Target sequence: MEEKIKITELDYTRLSNLVGLARKEKGIELKNLEALAHEIKRAEKVNSKEISSEFITMNSIVHVENIDTQKPMKIKIVYPKEADFTKGHVSVLSPLGSALLGYKVGDTVQFEAPRGKVSIKILAIEYQPEANGEYAI

Starting binder sequence: GDEEEDRLLSGMSLDEVEFFKMVFYYAGEDEIKRKIRREVLERKQRRAGDEDEELDEEDEEEIERLWEEQMDRMERIIERHLRKKRREQ

Folding the sequences together gives this model.
């Protein structure tokens, strides 16, 4: 059994609602949605004021690295309406965003993409709302 | 169109364009389709004056066609810039 991700109680509430609405949407990739739903349901829920700054939460800005190419990238994990991949703001419902949520600095995560499996190492969290006293975003 | 993406990618290094390509494939394709779907639905609801309007099969076909056009366009733009940056190395 894999280690549980950690998410805030607020993020869990908002993500649960998001998943529920997304299930009703035609054209959504159900496999990826249900994988996210499973992960957040089994996740360790932590109070926003107590979550460690090393965990990726919603609206976190993170530095990651593709392990095979060693190319670094800076991304922000956001809700779908705020997504703009051209700025590195990736939806939590996307393959990349859903794979990163709730993991910590030093972790390696994997997800399936059309061109094969992708492995991403989490290098650092540049900004985590909770570490900066922003508990309502 | 292409002008905004060209401006964005022109300012990037080769490594940055390669990263952009990966984010496009791993997040952007889904984002673009969801944006198109939302726009088609909102337009339909506005024309009908009914926020309960739903997408039908014809709408889904239009969404898929529009999405495929955007995928082709973005891939062409990204590959053009990758070729250019690689020649400059």
């Amino acid at each position: 059994m894999e280690e549980k991700i950690k998410i805030t109680e607020l993020d869990y509430t908002r993500l649960s609602n998001l998943v529920g609405l997304a299930r009703k949407e035609k054209g959504i990739e159900l496999k990826n949605l249900e994988a996210l739903a499973h992960e957040i349901k089994r996740a360790e829920k932590v109070n926003s004021k107590e979550i460690s700054s090393e965990f990726i939460t919603m609206n976190s800005i993170v530095h990651v690295e593709n392990i095979d190419t060693q190319k670094p990238m800076k991304i922000k994990i956001v809700y779908p309406k705020e997504a703009d991949f051209t700025k590195g703001h990736v939806s939590v419902l996307s393959p990349l965003g859903s794979a990163l949520l709730g993991y910590k600095v030093g972790d390696t995560v994997q997800f399936e993409a059309p061109r094969g499996k992708v492995s991403i190492k989490i290098l650092a969290i540049e900004y985590q709302p909770e570490a900066n006293g922003e508990y309502a975003i | 169109g292409d002008e905004e993406e060209d401006r964005l990618l022109s300012g990037m290094s080769l490594d940055e364009v390669e990263f952009f390509k990966m984010v496009f494939y791993y997040a952007g394709e889904d984002e673009i389709k969801r944006k198109i779907r939302r726009e088609v639905l909102e337009r339909k609801q506005r024309r009908a004056g009914d926020e309960d309007e739903e997408l039908d099969e014809e709408d889904e076909e239009e969404i898929e066609r529009l999405w495929e056009e955007q995928m082709d366009r973005m891939e062409r733009i990204i590959e053009r810039h990758l070729r250019k940056k690689r020649r400059e190395q």

The target is a nucleoside diphosphate kinase regulator from Bacteroidia. Its site combines a largely hydrophobic surface (M73, F85, V90, P95, L96, F111 and V118) with the charged K71, a polar loop from E25 to E29 and a loop bearing P114 and R115. The binder, an 89-residue helical minibinder, meets it mainly through its second helix. All structures and binding changes described here are computed predictions, not measurements. Each variant is built on the current lead, initially the starting design, and every swap is in the binder.

The first variant swaps L to Q at position 8, where the leucine in helix 1 rests against target T86. Relative to the current lead, this makes an equivalent binder in the prediction, and the swap is not kept. The glutamine hydrogen-bonds to the T86 backbone, perhaps compensating for the lost packing.

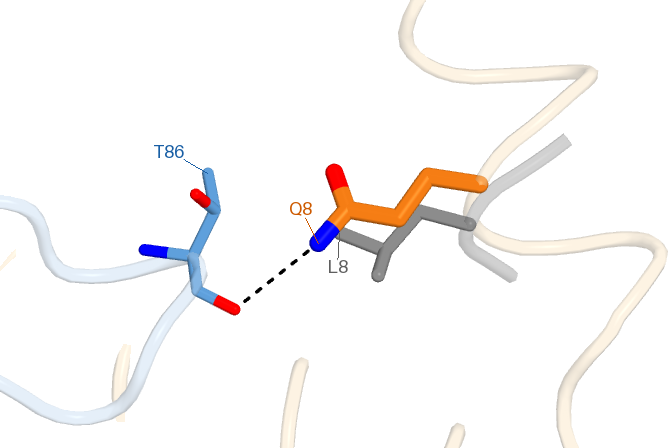
L to Q at position 8 beside target T86, with the old side chain in gray, the new in orange and the target in blue. Only one of the repeated predictions is pictured each time, with dashes for its possible hydrogen bonds; the text goes by what most predictions agree on, which may be fewer bonds.

The next variant combines V to I at position 23, F to M at position 24 and E to D at position 31. All three original residues contact target F85, and the glutamate hydrogen-bonds to the backbone of D84 and F85. The computed outcome is negative for binding. The isoleucine adds target V90 and the methionine keeps F85, while the shorter aspartate loses the hydrogen bonds. That loss may matter, but this comparison cannot apportion the blame.

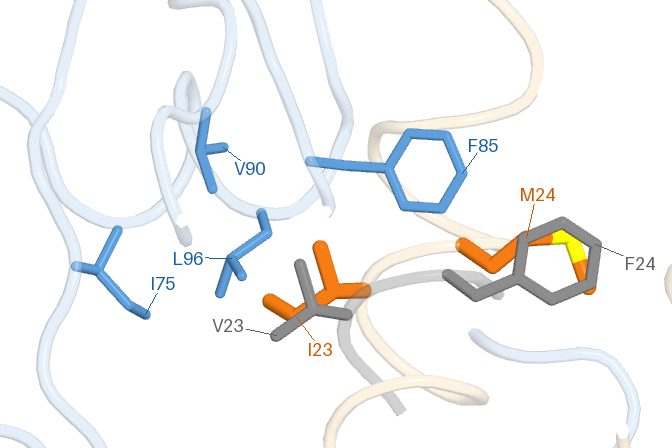
V to I at position 23 and F to M at position 24, with target I75, F85, V90 and L96.

Swapping E to A at position 18 removes a glutamate that only grazes target K71. Carrying it, the design is predicted to bind far more weakly than the current lead. No reliable bound arrangement emerges. So light a contact hardly explains the size of the loss, although attraction to the lysine may contribute.

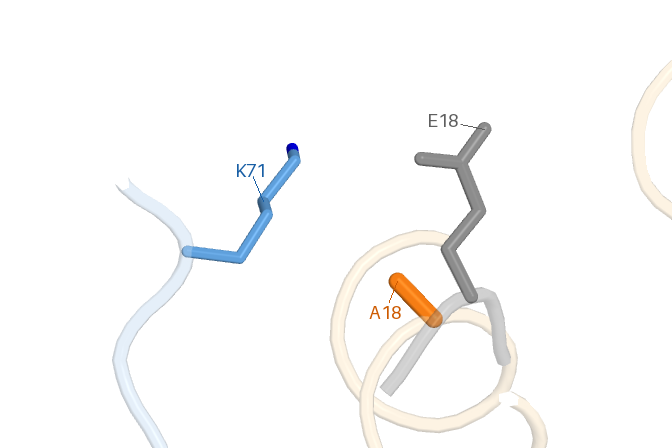
E to A at position 18, with target K71.

Made alone, F to M at position 24 replaces a ring that lies against target F85. It yields a poorer predicted binder than the current lead. Methionine still reaches F85, which suggests that a flexible chain is an imperfect substitute for a flat aromatic face.

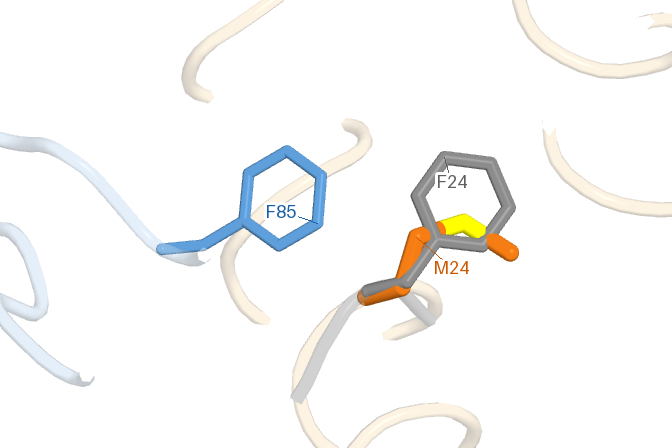
F to M at position 24, with target F85.

F to R at position 24 replaces the same partner of target F85 with a charged residue. The computed effect on binding is strongly negative. The complex cannot be modelled with confidence, but arginine is plausibly a poor match for a nonpolar contact, since shielding its charge from water is costly.

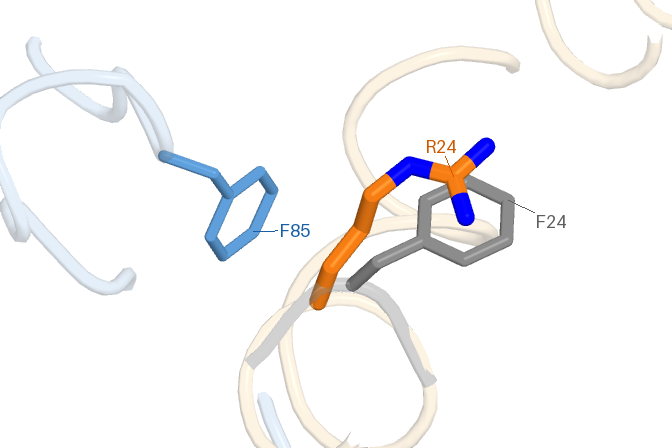
F to R at position 24, with target F85.

E to R at position 18 reverses the charge of the residue that brushes target K71. With this swap, the binder is expected to be weaker than the current lead. The arginine puts a positive charge near the lysine, so repulsion is a likely cause, though it does not explain why alanine fares worse still.

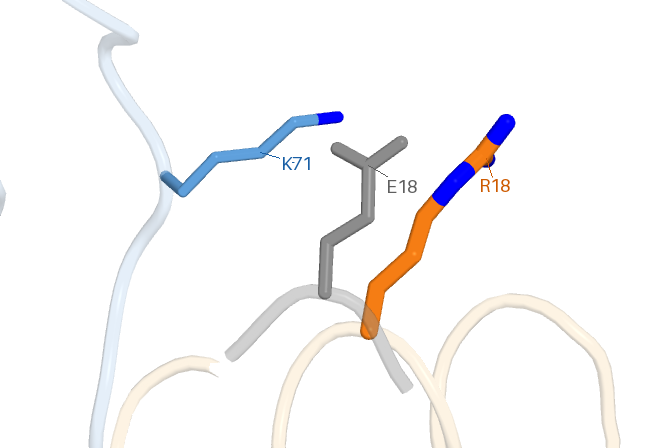
E to R at position 18, with target K71.

E to A at position 29 shortens a helix 2 glutamate that has no consistent partner on the target. Relative to the current lead, it makes a far better predicted binder, and this variant takes over. The alanine lightly touches target P114, and binder Y25 and M71 now pack against that proline too. Removing a charge may let these nonpolar groups close around the loop, and alanine also favors a helix.

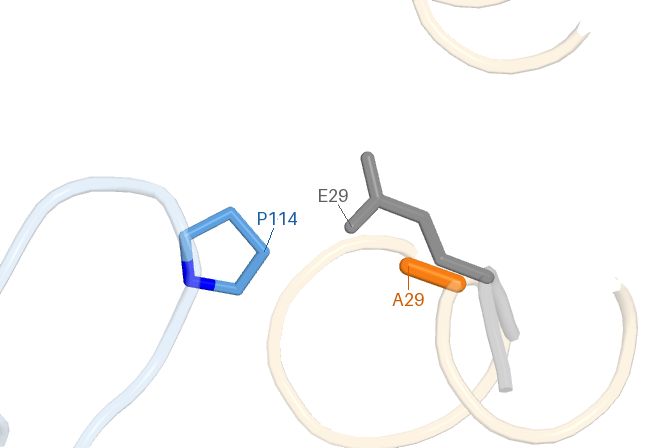
E to A at position 29, with target P114.

Another variant joins G to D at position 28, L to S at position 55 and M to F at position 71. The glycine skims target F85, the leucine has no stable contact and the methionine lies on P114. Computed against the current lead, the outcome is strongly negative. The aspartate meets F85, the serine stays free and the phenylalanine spans target P114 and R115, but binder F20, F24 and Y25 lose their respective contacts with T86, F85 and P114. Crowding at either patch could be responsible.

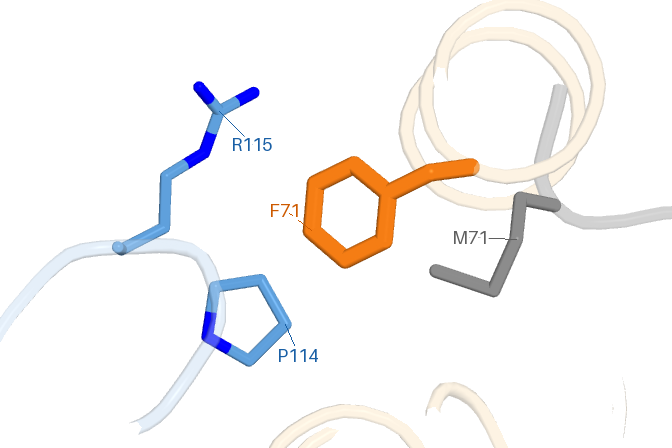
M to F at position 71, with target P114 and R115.

D to Y at position 30 replaces an aspartate that sits against target P95. The resulting binder is predicted to be no different in strength from the current lead, which stays. Tyrosine covers target L93, S94 and P95, while binder R34 trades its hydrogen bond to the L93 backbone for a salt bridge with target E25. The gains and losses may cancel.

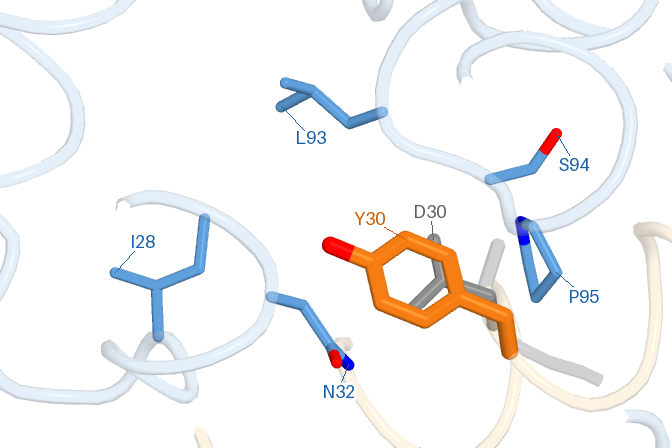
D to Y at position 30, with target I28, N32, L93, S94 and P95.

M to I at position 22 alters a side chain that lies across target K71 and M73. In the model, it makes a poorer binder than the current lead. Isoleucine keeps M73 but loses K71, and binder Y25 and M71 part from target P114. The shorter, branched chain probably lacks the reach of methionine.

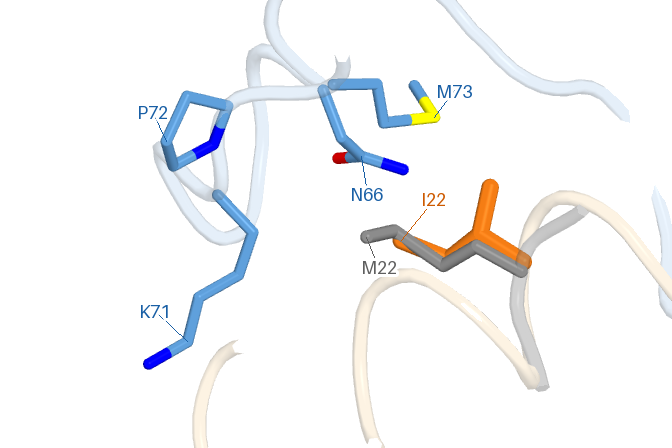
M to I at position 22, with target N66, K71, P72 and M73.

G to Y at position 28, D to V at position 30 and M to I at position 74 come together. The glycine and methionine lie at the edge of target F85, and the aspartate contacts P95. The computed outcome is sharply negative for binding. Tyrosine meets target D84, F85, H89 and V90, valine grazes I28 and isoleucine rests on F85. The whole binder shifts, drawing its M22 off target K71 and M73, so the new packing seems to come at the expense of the existing fit.

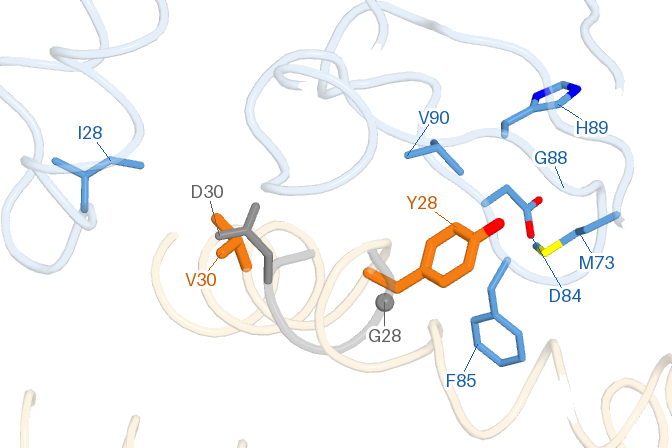
G to Y at position 28 and D to V at position 30, with target I28, D84, F85, H89 and V90.

G to V at position 28, on its own, adds a side chain where the glycine just reaches target F85. Carrying it, the binder is predicted to be weaker than the current lead. Valine settles against F85, but binder F24 loses that ring and F20 loses target T86. The same losses accompany aspartate here, suggesting that glycine leaves room for its neighbours to pack.

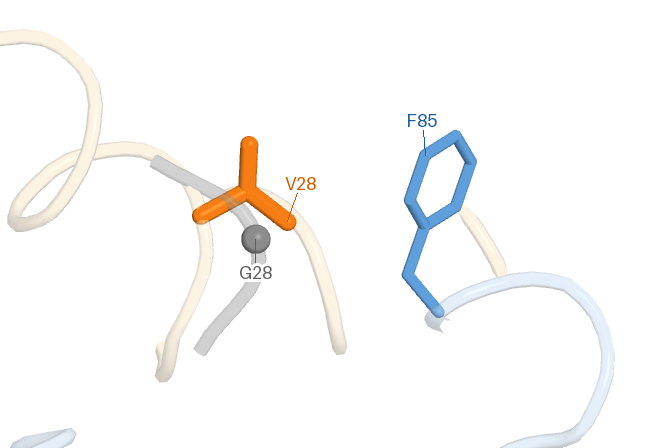
G to V at position 28, with target F85.

A to N at position 27 replaces a methyl group that rests on target V90. It makes a far poorer predicted binder than the current lead. There is no dependable model of the complex, but a larger, polar amide probably finds neither space nor hydrogen-bond partners against the valine.

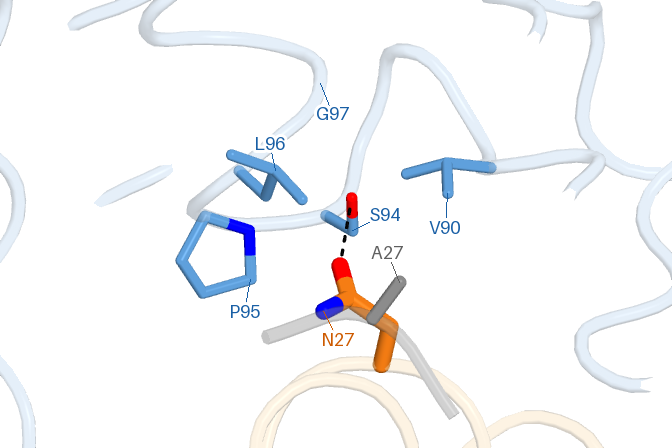
A to N at position 27, with target V90, S94, P95 and L96.

Y to D at position 26 replaces a tyrosine that contacts target M73, L96, F111 and V118, hydrogen-bonds to N66 and pairs its backbone with that of L96. The computed result is a large loss of binding. Aspartate touches target P95 and L96 and bonds to the L96 backbone, but the binder moves and its E18 loses a salt bridge with target K71. A small charged group presumably cannot fill this hydrophobic pocket.

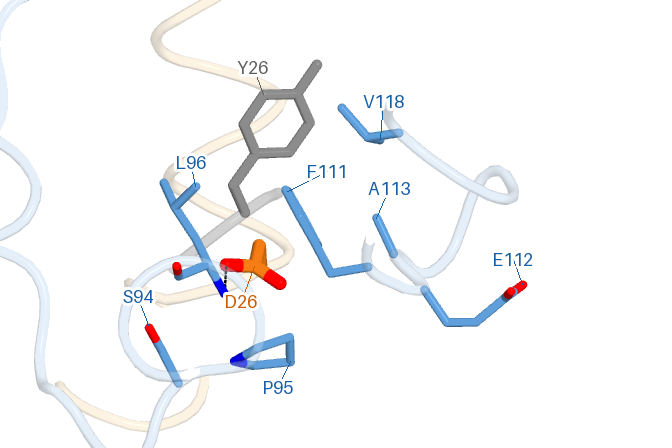
Y to D at position 26, with target P95, L96, F111 and V118.

The next variant carries Y to F at position 25, A to L at position 29 and L to Y at position 55. Beforehand, the tyrosine lies on target P114 and R115, the alanine brushes P114 and the leucine has no regular partner. This binder is expected to be weaker than the current lead. Binder L29 now packs against P114, but F25 only skims target A113 and P114, and Y55 scarcely reaches G27. A looser fit at position 25 may contribute, though no swap is isolated.

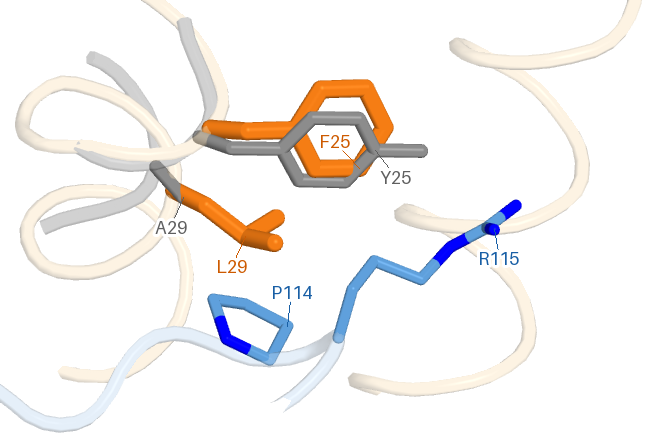
Y to F at position 25 and A to L at position 29, with target P114 and R115.

D to Y at position 30 returns, with R to Q at position 34 and E to L at position 60. The aspartate contacts target P95, the arginine packs against L93 and bonds to its backbone, and the glutamate grazes G27. Together the swaps make a better predicted binder, which becomes the current lead. Tyrosine spreads over target N32, L93, S94 and P95, glutamine hydrogen-bonds to target E29, and leucine makes no lasting contact. Since the tyrosine alone is neutral, the gain appears to need at least one of the other swaps.

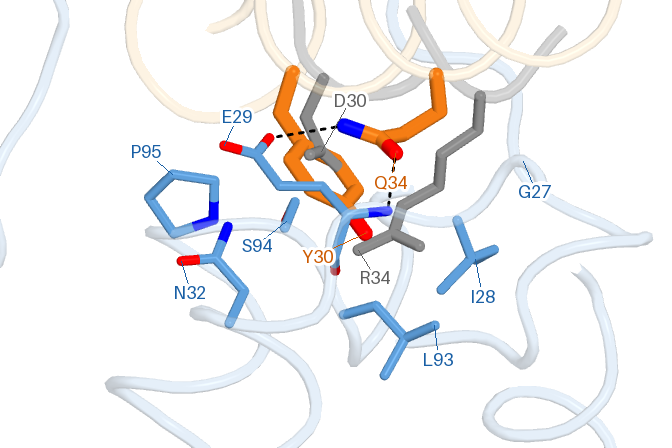
D to Y at position 30 and R to Q at position 34, with target E29, N32, L93, S94 and P95.

F to A at position 19 removes a ring that leans on target M73. The computed outcome is positive for binding, and the swap is carried forward. Alanine still contacts M73, while binder Y26, E31 and I32 gain packing with target I120, S91 and F85, respectively. The smaller residue may allow the helix to seat more closely.

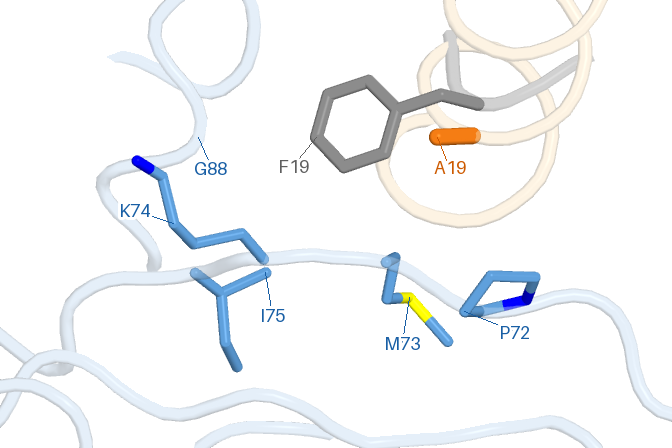
F to A at position 19, with target P72, M73, K74 and I75.

Y to E at position 25 replaces the ring lying on target P114 and R115. The binder is predicted to be about as strong as the current lead, which is retained. Glutamate makes only glancing contact with target A113, P114 and R115, but attraction to the arginine may offset the lost packing.

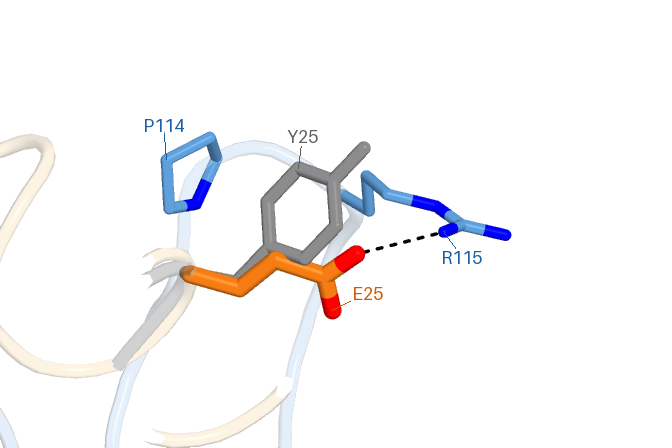
Y to E at position 25, with target P114 and R115.

Y to V at position 26 is combined with Q to R at position 34 and E to Q at position 75. The tyrosine fills the pocket around target L96, the glutamine bonds to target E29 and the glutamate forms a salt bridge with R115. Relative to the current lead, the result is a poorer predicted binder. Valine keeps target L96, F111 and V118 but loses N66, M73, A113 and I120. The arginine pairs with target E25, and the R115 salt bridge disappears. An underfilled pocket is a plausible cause, but any of the swaps could contribute.

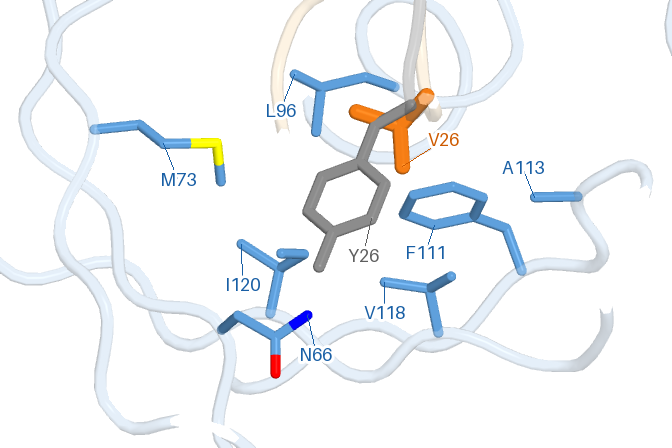
Y to V at position 26, with target N66, M73, L96, F111, A113, V118 and I120.

The best design overall carries F to A at position 19, E to A at position 29, D to Y at position 30, R to Q at position 34 and E to L at position 60. Its interface is modelled with confidence, and it is predicted to bind far better than the starting design.

Its sequence is: GDEEEDRLLSGMSLDEVEAFKMVFYYAGAYEIKQKIRREVLERKQRRAGDEDEELDEEDLEEIERLWEEQMDRMERIIERHLRKKRREQ

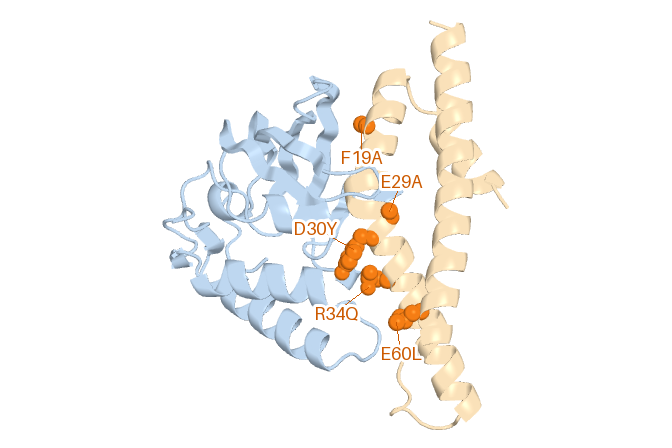
The final complex, with the target in pale blue, the binder in pale orange and the side chains that differ from the start as orange spheres.

Against this target, the predictions favor a helix that intersperses large nonpolar side chains with very small ones. On the binder, tyrosine at position 26 serves the pocket around target L96 and F111, phenylalanine at 24 meets F85, methionine at 22 spans K71 and M73, and glutamate at 18 complements the charge of K71. Among these, alanine is favored at 19, 27 and 29 and glycine at 28, probably because they permit a close approach. Tyrosine at 30 and glutamine at 34 extend the interface toward target N32 and E29, although their benefit is seen only in combination with leucine at 60. Binder positions 8 and 25 are more forgiving, accepting glutamine and glutamate respectively.

The predictions disfavor arginine or alanine at binder position 18, loss of the ring at 24 or 26 (especially to a charged residue), a shorter branched chain at 22, and added bulk at 27 or 28. A larger side chain can make new contacts of its own and still lower predicted binding if it displaces those of its neighbours.